Mutational analysis of a nanobody designed against a DUF2934 domain-containing protein

Target, a bacterial DUF2934 domain-containing protein: MPAKKESSRKSTAKKVASTARKTKKPDLQEFLDRVEKRAYELYQERMITGAPGDDISDWFHAENEIKKMYKL

Starting nanobody, numbered sequentially rather than by an antibody scheme: QVQLVESGGGLVQAGGSLRLSCAASERGVLGFIIGWFRQAPGKEREFVAAIKGYKGTTDYADSVKGRFTISRDNNKNTISLQMNSLKPEDTAVYYCAAVAPFRTARRPESYGHWGQGTQVTVSS

A model of the two together, with the target as the first chain:
């Protein structure tokens, strides 16, 4: 469990100017853009299958997926 | 799932102003299209204004451009409609509504979530 560092964050990634590697928290715009994109995919899938549904429910399903991805 | 509650309606003289608010139950509304619609007696609901997404892109019906301003208060999770230079023909029940951002803003039939409405009456 304890993070035994992965420590040896070495310099080749230095070009990106991000030195300490930790899970980057997205800003709100990035988060919402990802949610919208995923929600639209879920909506399209329902349209293809002919399933009834609710586009706002698609949004919340997508939101939960993206939250899990960022551990939010 | 999304709960919307309008407030701020009332009686005002022509030329006056009112500010409507639409309180939303969850921050998810920041990504939605939030629209204001209105319905006068005997008429269909008509589009007034909408704000979309985190960036707050706005859209207005021609009849209200320059007089009404839709805005979002990120601190209070509310959408406001500032109505200036009110006219008697603005008299209606005003509704806020929400729909996913990939839908269209102007068509009331695209919206699945509506508030209960607030009356605005503009007297001569």
């Amino acid at each position: 469990m304890p993070a035994k560092k992965e420590s040896s964050r070495k310099s080749t990634a230095k070009k990106v100017a991000s030195t300490a590697r930790k899970t980057k928290k997205p800003d709100l715009q990035e988060f919402l853009d990802r949610v919208e994109k995923r929600a639209y995919e879920l909506y399209q899938e329902r349209m293809i299958t002919g399933a009834p549904g609710d586009d706002i429910s698609d949004w919340f399903h997508a939101e939960n997926e993206i939250k899990k991805m960022y551990k939010l | 799932q999304v709960q919307l509650v309008e407030s701020g309606g009332g009686l005002v003289q022509a030329g006056g102003s009112l500010r409507l608010s639409c309180a939303a139950s969850e921050r998810g509304v920041l990504g939605f299209i939030i629209g204001w619609f209105r319905q006068a007696p005997g008429k269909e609901r008509e589009f007034v204004a909408a704000i979309k997404g985190y960036k707050g892109t706005t859209d207005y019906a021609d009849s209200v451009k320059g007089r009404f301003t839709i805005s979002r208060d990120n601190n209070k999770n509310t959408i406001s409609l500032q109505m200036n230079s009110l006219k008697p023909e603005d008299t209606a029940v005003y509704y806020c509504a929400a729909v996913a951002p990939f839908r269209t803003a102007r068509r009331p039939e695209s919206y699945g979530h509506w508030g209960q409405g607030t009356q605005v009456t503009v007297s001569s």

All structures and outcomes described here were predicted computationally, and none was tested by experiment.

Variant 1. F32H/P101S was disfavored by the calculation relative to the starting design. Binder Phe32 in CDR1 had rested against target Ile56, Trp59 and Phe60, and binder Pro101 in CDR3 against target Glu36 and Trp59. The variant could not be placed reliably on the target. Both mutations put polar groups where nonpolar side chains had met a largely hydrophobic surface, so either could have been responsible.

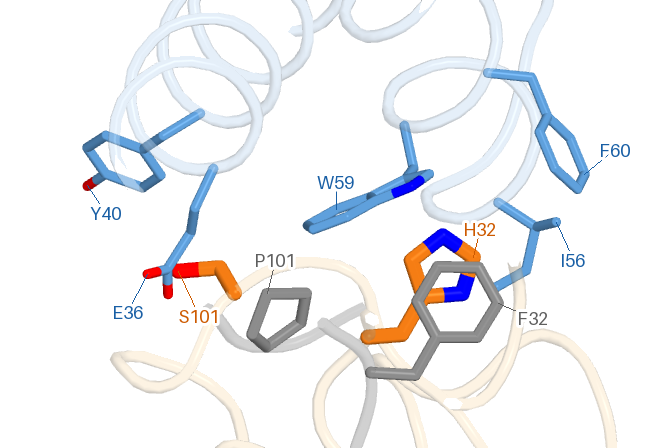
F32H/P101S, with old side chains in gray, new ones in orange, and target Glu36, Tyr40, Ile56, Trp59 and Phe60 in blue. Only one of the repeated predictions is pictured each time, with dashes for its possible hydrogen bonds; the text counts only contacts that most of the models share.

Variant 2. P101R/R103K gave a predicted loss. In CDR3, Pro101 had contacted target Glu36 and Trp59, while Arg103 had lain against target Tyr43. No dependable binding mode emerged after the change. Lysine preserved the charge at position 103, making the replacement of proline the more drastic step, but this pair did not separate their effects.

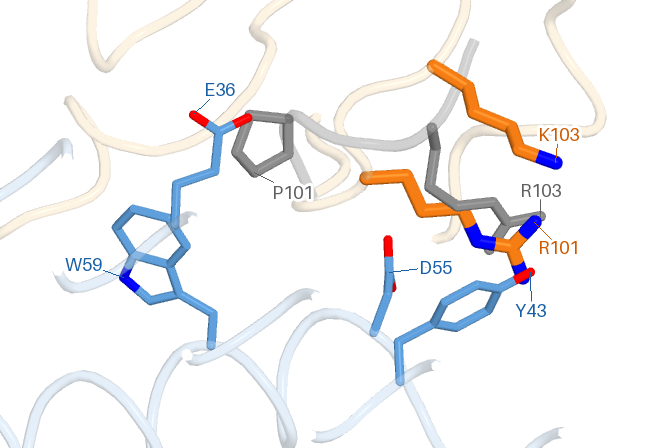
P101R/R103K with target Glu36, Tyr43, Asp55 and Trp59.

Variant 3. L30V/R103V was expected to reduce affinity. Binder Leu30 in CDR1 had only grazed target Leu28 and Leu32, whereas binder Arg103 had leaned on target Tyr43. With both side chains shortened, the arrangement of the complex became uncertain. Valine at 103 may have lacked the reach to meet the tyrosine, although neither mutation was examined alone.

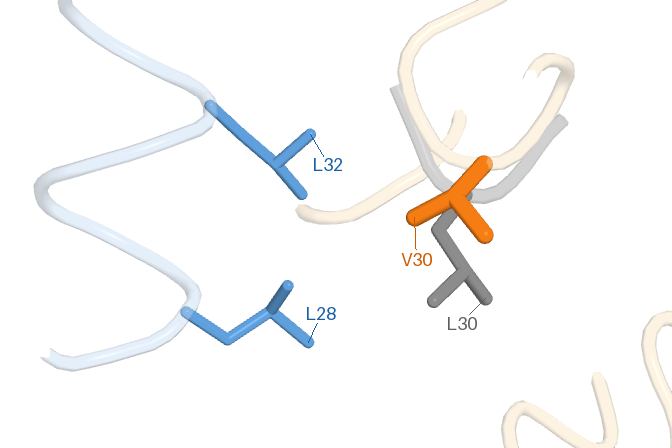
L30V with target Leu28 and Leu32.

Variant 4. K55R left predicted affinity essentially unchanged and was not carried forward. This CDR2 position made only marginal contact with target Gln29, whether it held lysine or arginine. Exchanging one long, positively charged side chain for another at the edge of the interface apparently mattered little.

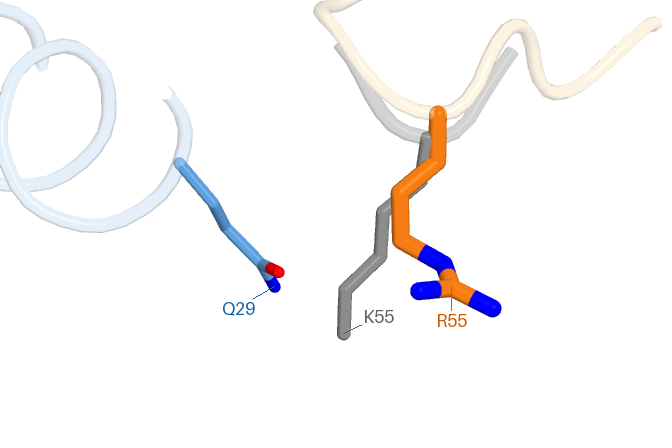
K55R beside target Gln29.

Variant 5. With A100N, the modelled interface deteriorated. Ala100 in CDR3 had sat against target Asp55 and formed a backbone hydrogen bond to it, and the variant had no well-defined position on the target. A backbone bond needs no particular side chain, but the larger asparagine may have prevented the close approach that it requires.

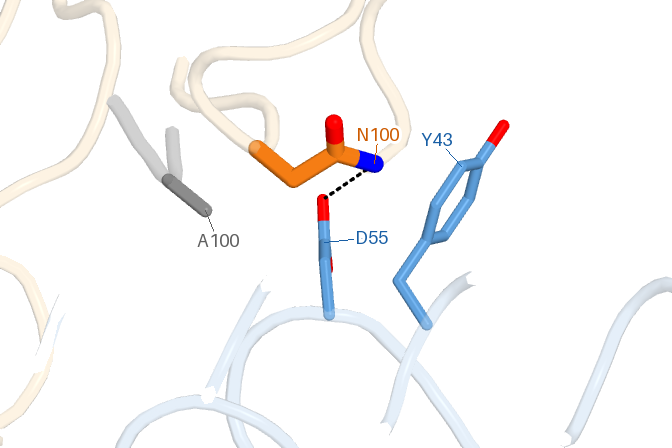
A100N with target Tyr43 and Asp55.

Variant 6. V99T produced a predicted loss. Val99 in CDR3 had only brushed target Asp55 and Ile56, yet the threonine variant yielded no convincing complex. Such light contacts did not explain the result. Because threonine resembles valine in shape, its hydroxyl may have been unwelcome at a site that helped support the loop.

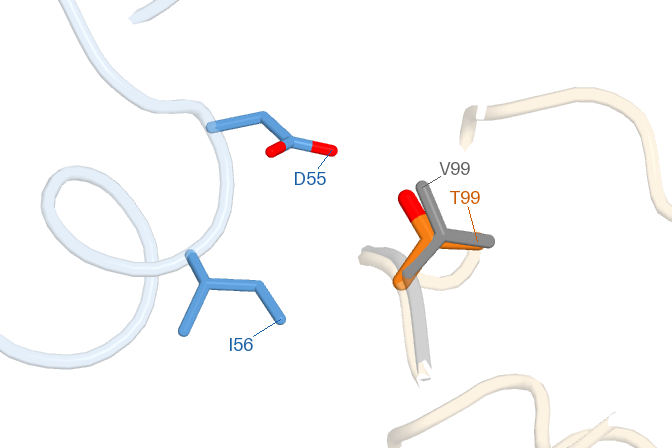
V99T, superimposed on the earlier design's pose, with target Asp55 and Ile56.

Variant 7. P101R alone was disfavored by the calculation. The fit of binder Pro101 against target Glu36 and Trp59 gave way to an uncertain binding mode, even though arginine could in principle pair with glutamate. Proline probably contributed both a compact surface for the tryptophan and a restraint on the CDR3 backbone. This mutation could have sufficed to cause the loss in variant 2.

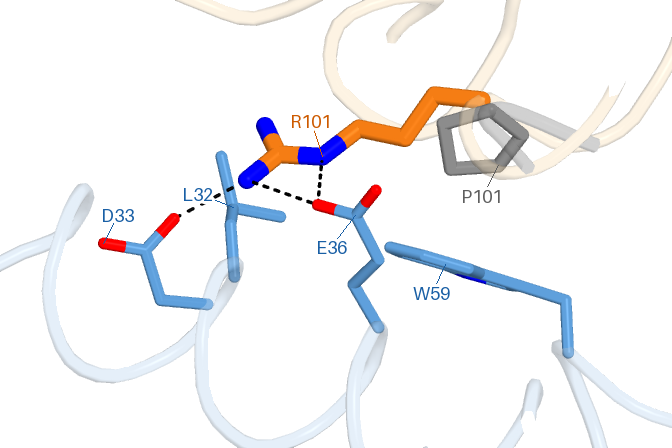
P101R with target Leu32, Asp33, Glu36 and Trp59.

Variant 8. G31Y/A100N was expected to reduce affinity. Binder Gly31 in CDR1 had made glancing contact with target Trp59, and binder Ala100 had hydrogen-bonded to target Asp55. The model was too uncertain to assign contacts to either replacement. Since A100N had already been unfavorable alone, the result showed only that the tyrosine did not rescue it.

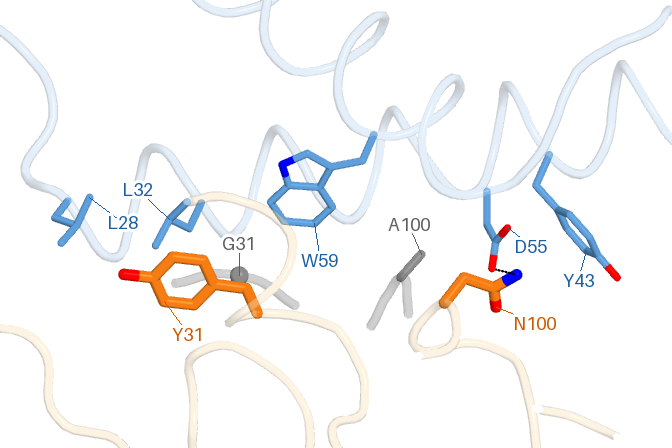
G31Y/A100N with target Leu28, Leu32, Tyr43, Asp55 and Trp59.

Variant 9. A100L led to a predicted loss. Where binder Ala100 had nestled against target Asp55, leucine gave no trustworthy placement. A polar and a nonpolar replacement had now both been disfavored, suggesting that size was the constraint at this position.

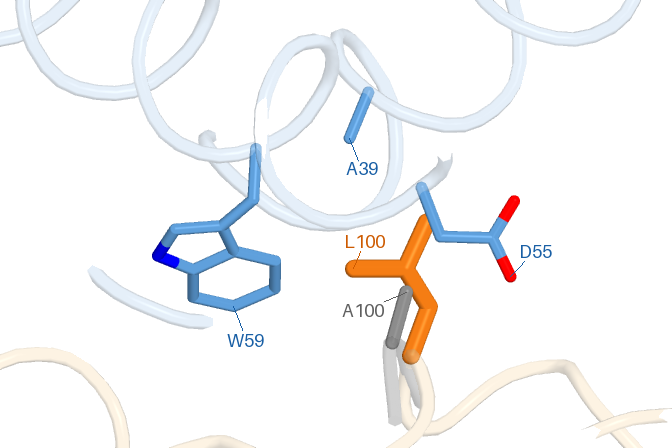
A100L with target Ala39, Asp55 and Trp59.

Variant 10. L30G was neutral in the calculation and was not retained. Binder Leu30 had lightly touched target Leu28 and Leu32, and glycine made no persistent contact. That the whole side chain could be removed suggested that leucine had contributed little here.

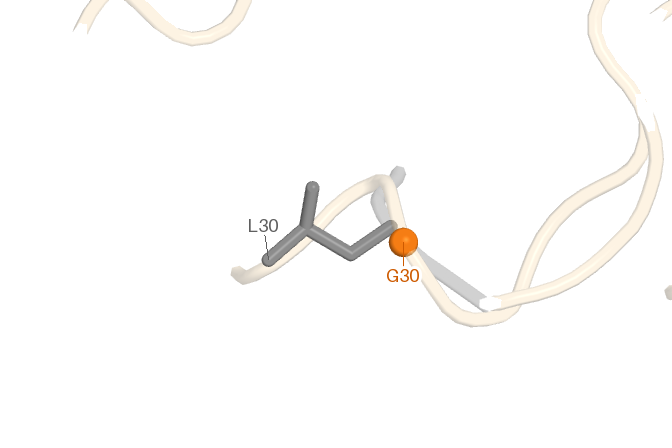
L30G, with the old binder superimposed on the new pose and no target residue near enough to be drawn.

Variant 11. The modelled interface of F32N deteriorated. Binder Phe32 had covered target Ile56, Trp59 and Phe60, and no reliable complex was obtained with asparagine. A short, polar amide was probably a poor partner for this hydrophobic patch, since burying it would cost hydrogen bonds to water.

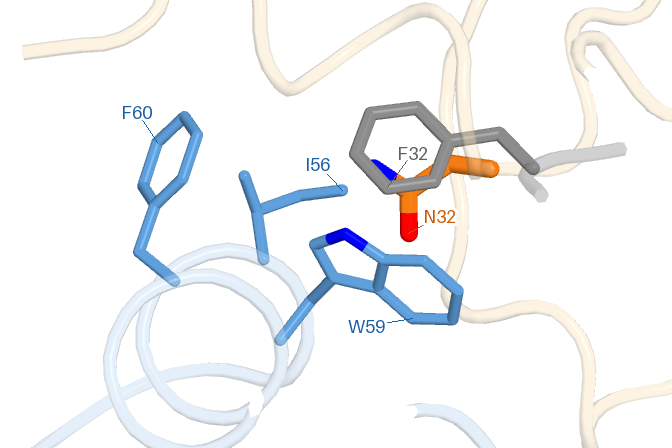
F32N with target Ile56, Trp59 and Phe60.

Variant 12. L30I was expected to enhance affinity, and it replaced the starting sequence as the best design so far. Binder Ile30 skimmed target Leu28 and Leu32 just as leucine had, so the contacts did not account for the gain. Branching nearer the backbone may have subtly altered the shape of CDR1.

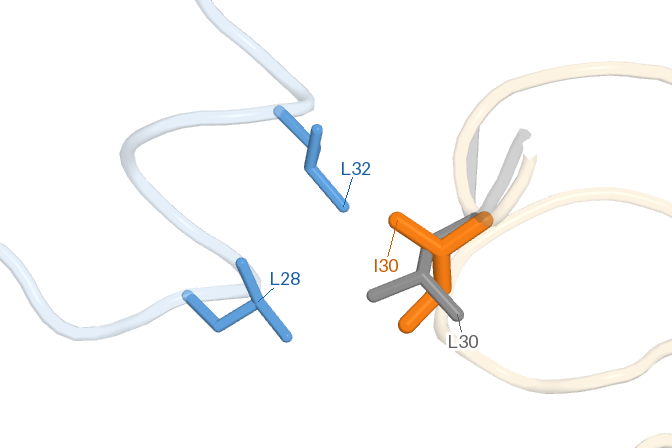
L30I with target Leu28 and Leu32.

Variant 13. I33S/G112N, added to L30I, gave a predicted gain, and both mutations were carried forward. Position 33 in CDR1 had no lasting contact with the target before or after. In CDR3, Gly112 had also made none, but Asn112 settled against target Asp54. This added contact between polar residues was a plausible source of the gain, although an indirect effect of Ser33 could not be excluded.

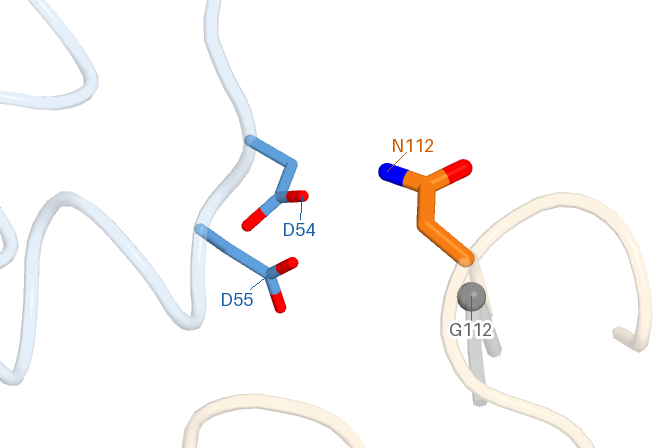
G112N with target Asp54 and Asp55.

Variant 14. F32L was strongly favored by the calculation and joined L30I/I33S/G112N in the best design so far. Binder Leu32 kept the contacts with target Ile56 and Trp59 but gave up the one with Phe60. Elsewhere in CDR1, Arg27 gained a hydrogen bond to target Asn64, and Ile30 now pressed against target Leu32. Unlike asparagine, leucine reduced the bulk while remaining hydrophobic, which may have let the whole loop seat more closely.

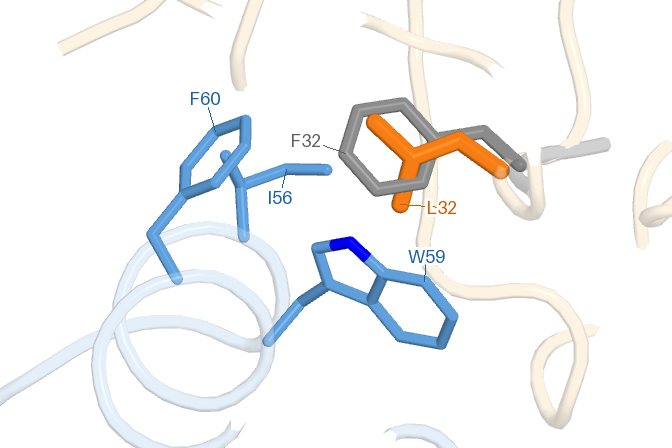
F32L with target Ile56, Trp59 and Phe60.

Variant 15. V99L made no appreciable difference to predicted affinity and was not adopted. Like valine, binder Leu99 only just reached target Asp55 and Ile56. A hydrogen bond appeared between binder Gln1 and target Ser57 without evident benefit. Together with V99T, tested in an earlier background, this suggested that the position tolerated extra bulk better than polarity.

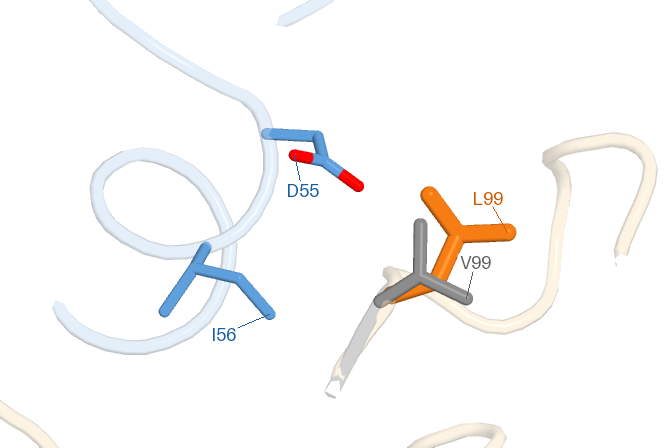
V99L with target Asp55 and Ile56.

Variant 16. R27Y/L32Q caused a large predicted loss. Binder Arg27 had lain against target Phe60, forming a salt bridge with Glu63 and a hydrogen bond to Asn64, despite the nearby positive charge of target Lys67. Binder Leu32 had contacted target Ile56 and Trp59. The variant found no credible binding mode. Tyrosine could not form the salt bridge and glutamine brought polarity to the hydrophobic patch, so both may have contributed.

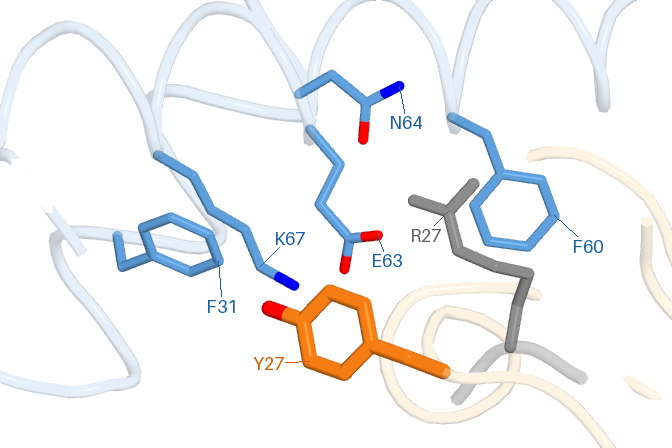
R27Y, superimposed on the earlier design's pose, with target Phe31, Phe60, Glu63, Asn64 and Lys67.

Variant 17. With L32W/F102L, the modelled interface deteriorated sharply. Binder Leu32 had fitted against target Ile56 and Trp59, and Phe102 in CDR3 against target Ala39, Tyr40, Tyr43 and Asp55. Neither new side chain could be located with confidence. Tryptophan may have crowded a site suited to leucine, while leucine at 102 lacked an aromatic ring to set against the tyrosines. Their separate effects remained unknown.

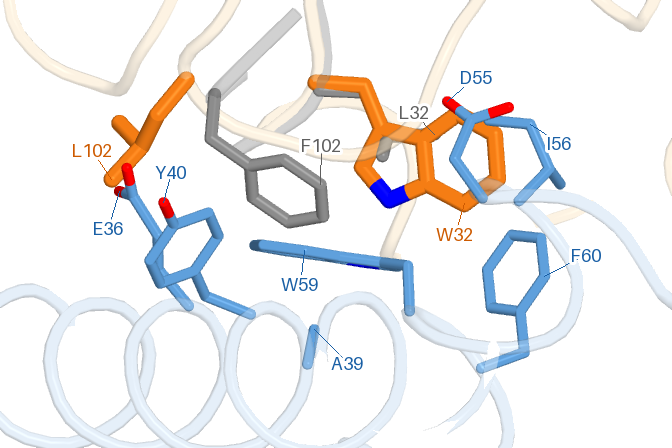
L32W/F102L, superimposed on the earlier design's pose, with target residues including Ala39, Tyr40, Asp55, Ile56 and Trp59.

Variant 18. L32V/R103Q was expected to reduce affinity and was not kept. Binder Val32 preserved the contacts with target Ile56 and Trp59. Binder Gln103 still met target Asp55, but lost the salt bridge that arginine had made to it, along with the contact with target Tyr43. This pointed toward position 103, although a cost from the shorter valine could not be ruled out.

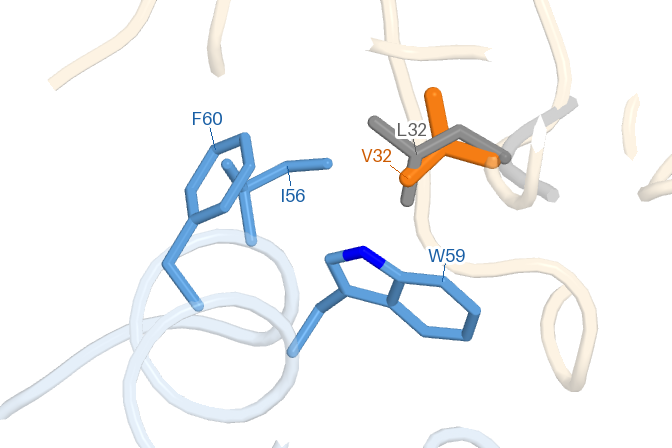
L32V with target Ile56, Trp59 and Phe60.

The best design overall was variant 14, which carried L30I/F32L/I33S/G112N. Its interface was modelled with confidence, and it represented a large predicted gain over the starting nanobody.

Final sequence: QVQLVESGGGLVQAGGSLRLSCAASERGVIGLSIGWFRQAPGKEREFVAAIKGYKGTTDYADSVKGRFTISRDNNKNTISLQMNSLKPEDTAVYYCAAVAPFRTARRPESYNHWGQGTQVTVSS

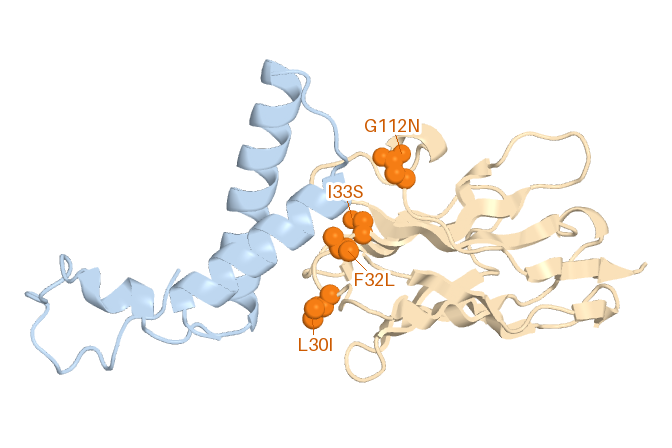
The whole final complex, with the target in pale blue, the binder in pale orange and side chains that differ from the start as orange spheres.

Taken together, the predictions favored a binder that covered the hydrophobic patch at target Ile56, Trp59 and Phe60 and engaged the acidic residues on either side. In CDR1, they favored a medium-sized hydrophobic residue, leucine, at position 32 and isoleucine at 30. Binder Arg27 supplied a long, positive side chain for target Glu63 and Asn64. Binder Val2 against target Phe60, and binder Tyr54 against target Leu28, Gln29 and Leu32, extended the interface but were never varied.

In CDR3, the favored arrangement had a small Ala100 with its backbone bonded to target Asp55, a rigid Pro101 against target Trp59, an aromatic Phe102 beside target Tyr40 and Tyr43, and a positive Arg103 paired with target Asp55. The polar binder residues Asn112 and His113 engaged target Asp54. Support for binder Arg27, Ser33, Phe102, Arg103 and Asn112 came from paired mutations and was therefore less direct, and His113 was not varied.

The predictions argued against polar replacements at binder positions 32 and 99, larger side chains at 100 and arginine in place of Pro101. Less conclusively, they also disfavored tryptophan at 32, loss of the ring at 102 and removal of the arginine at either 27 or 103.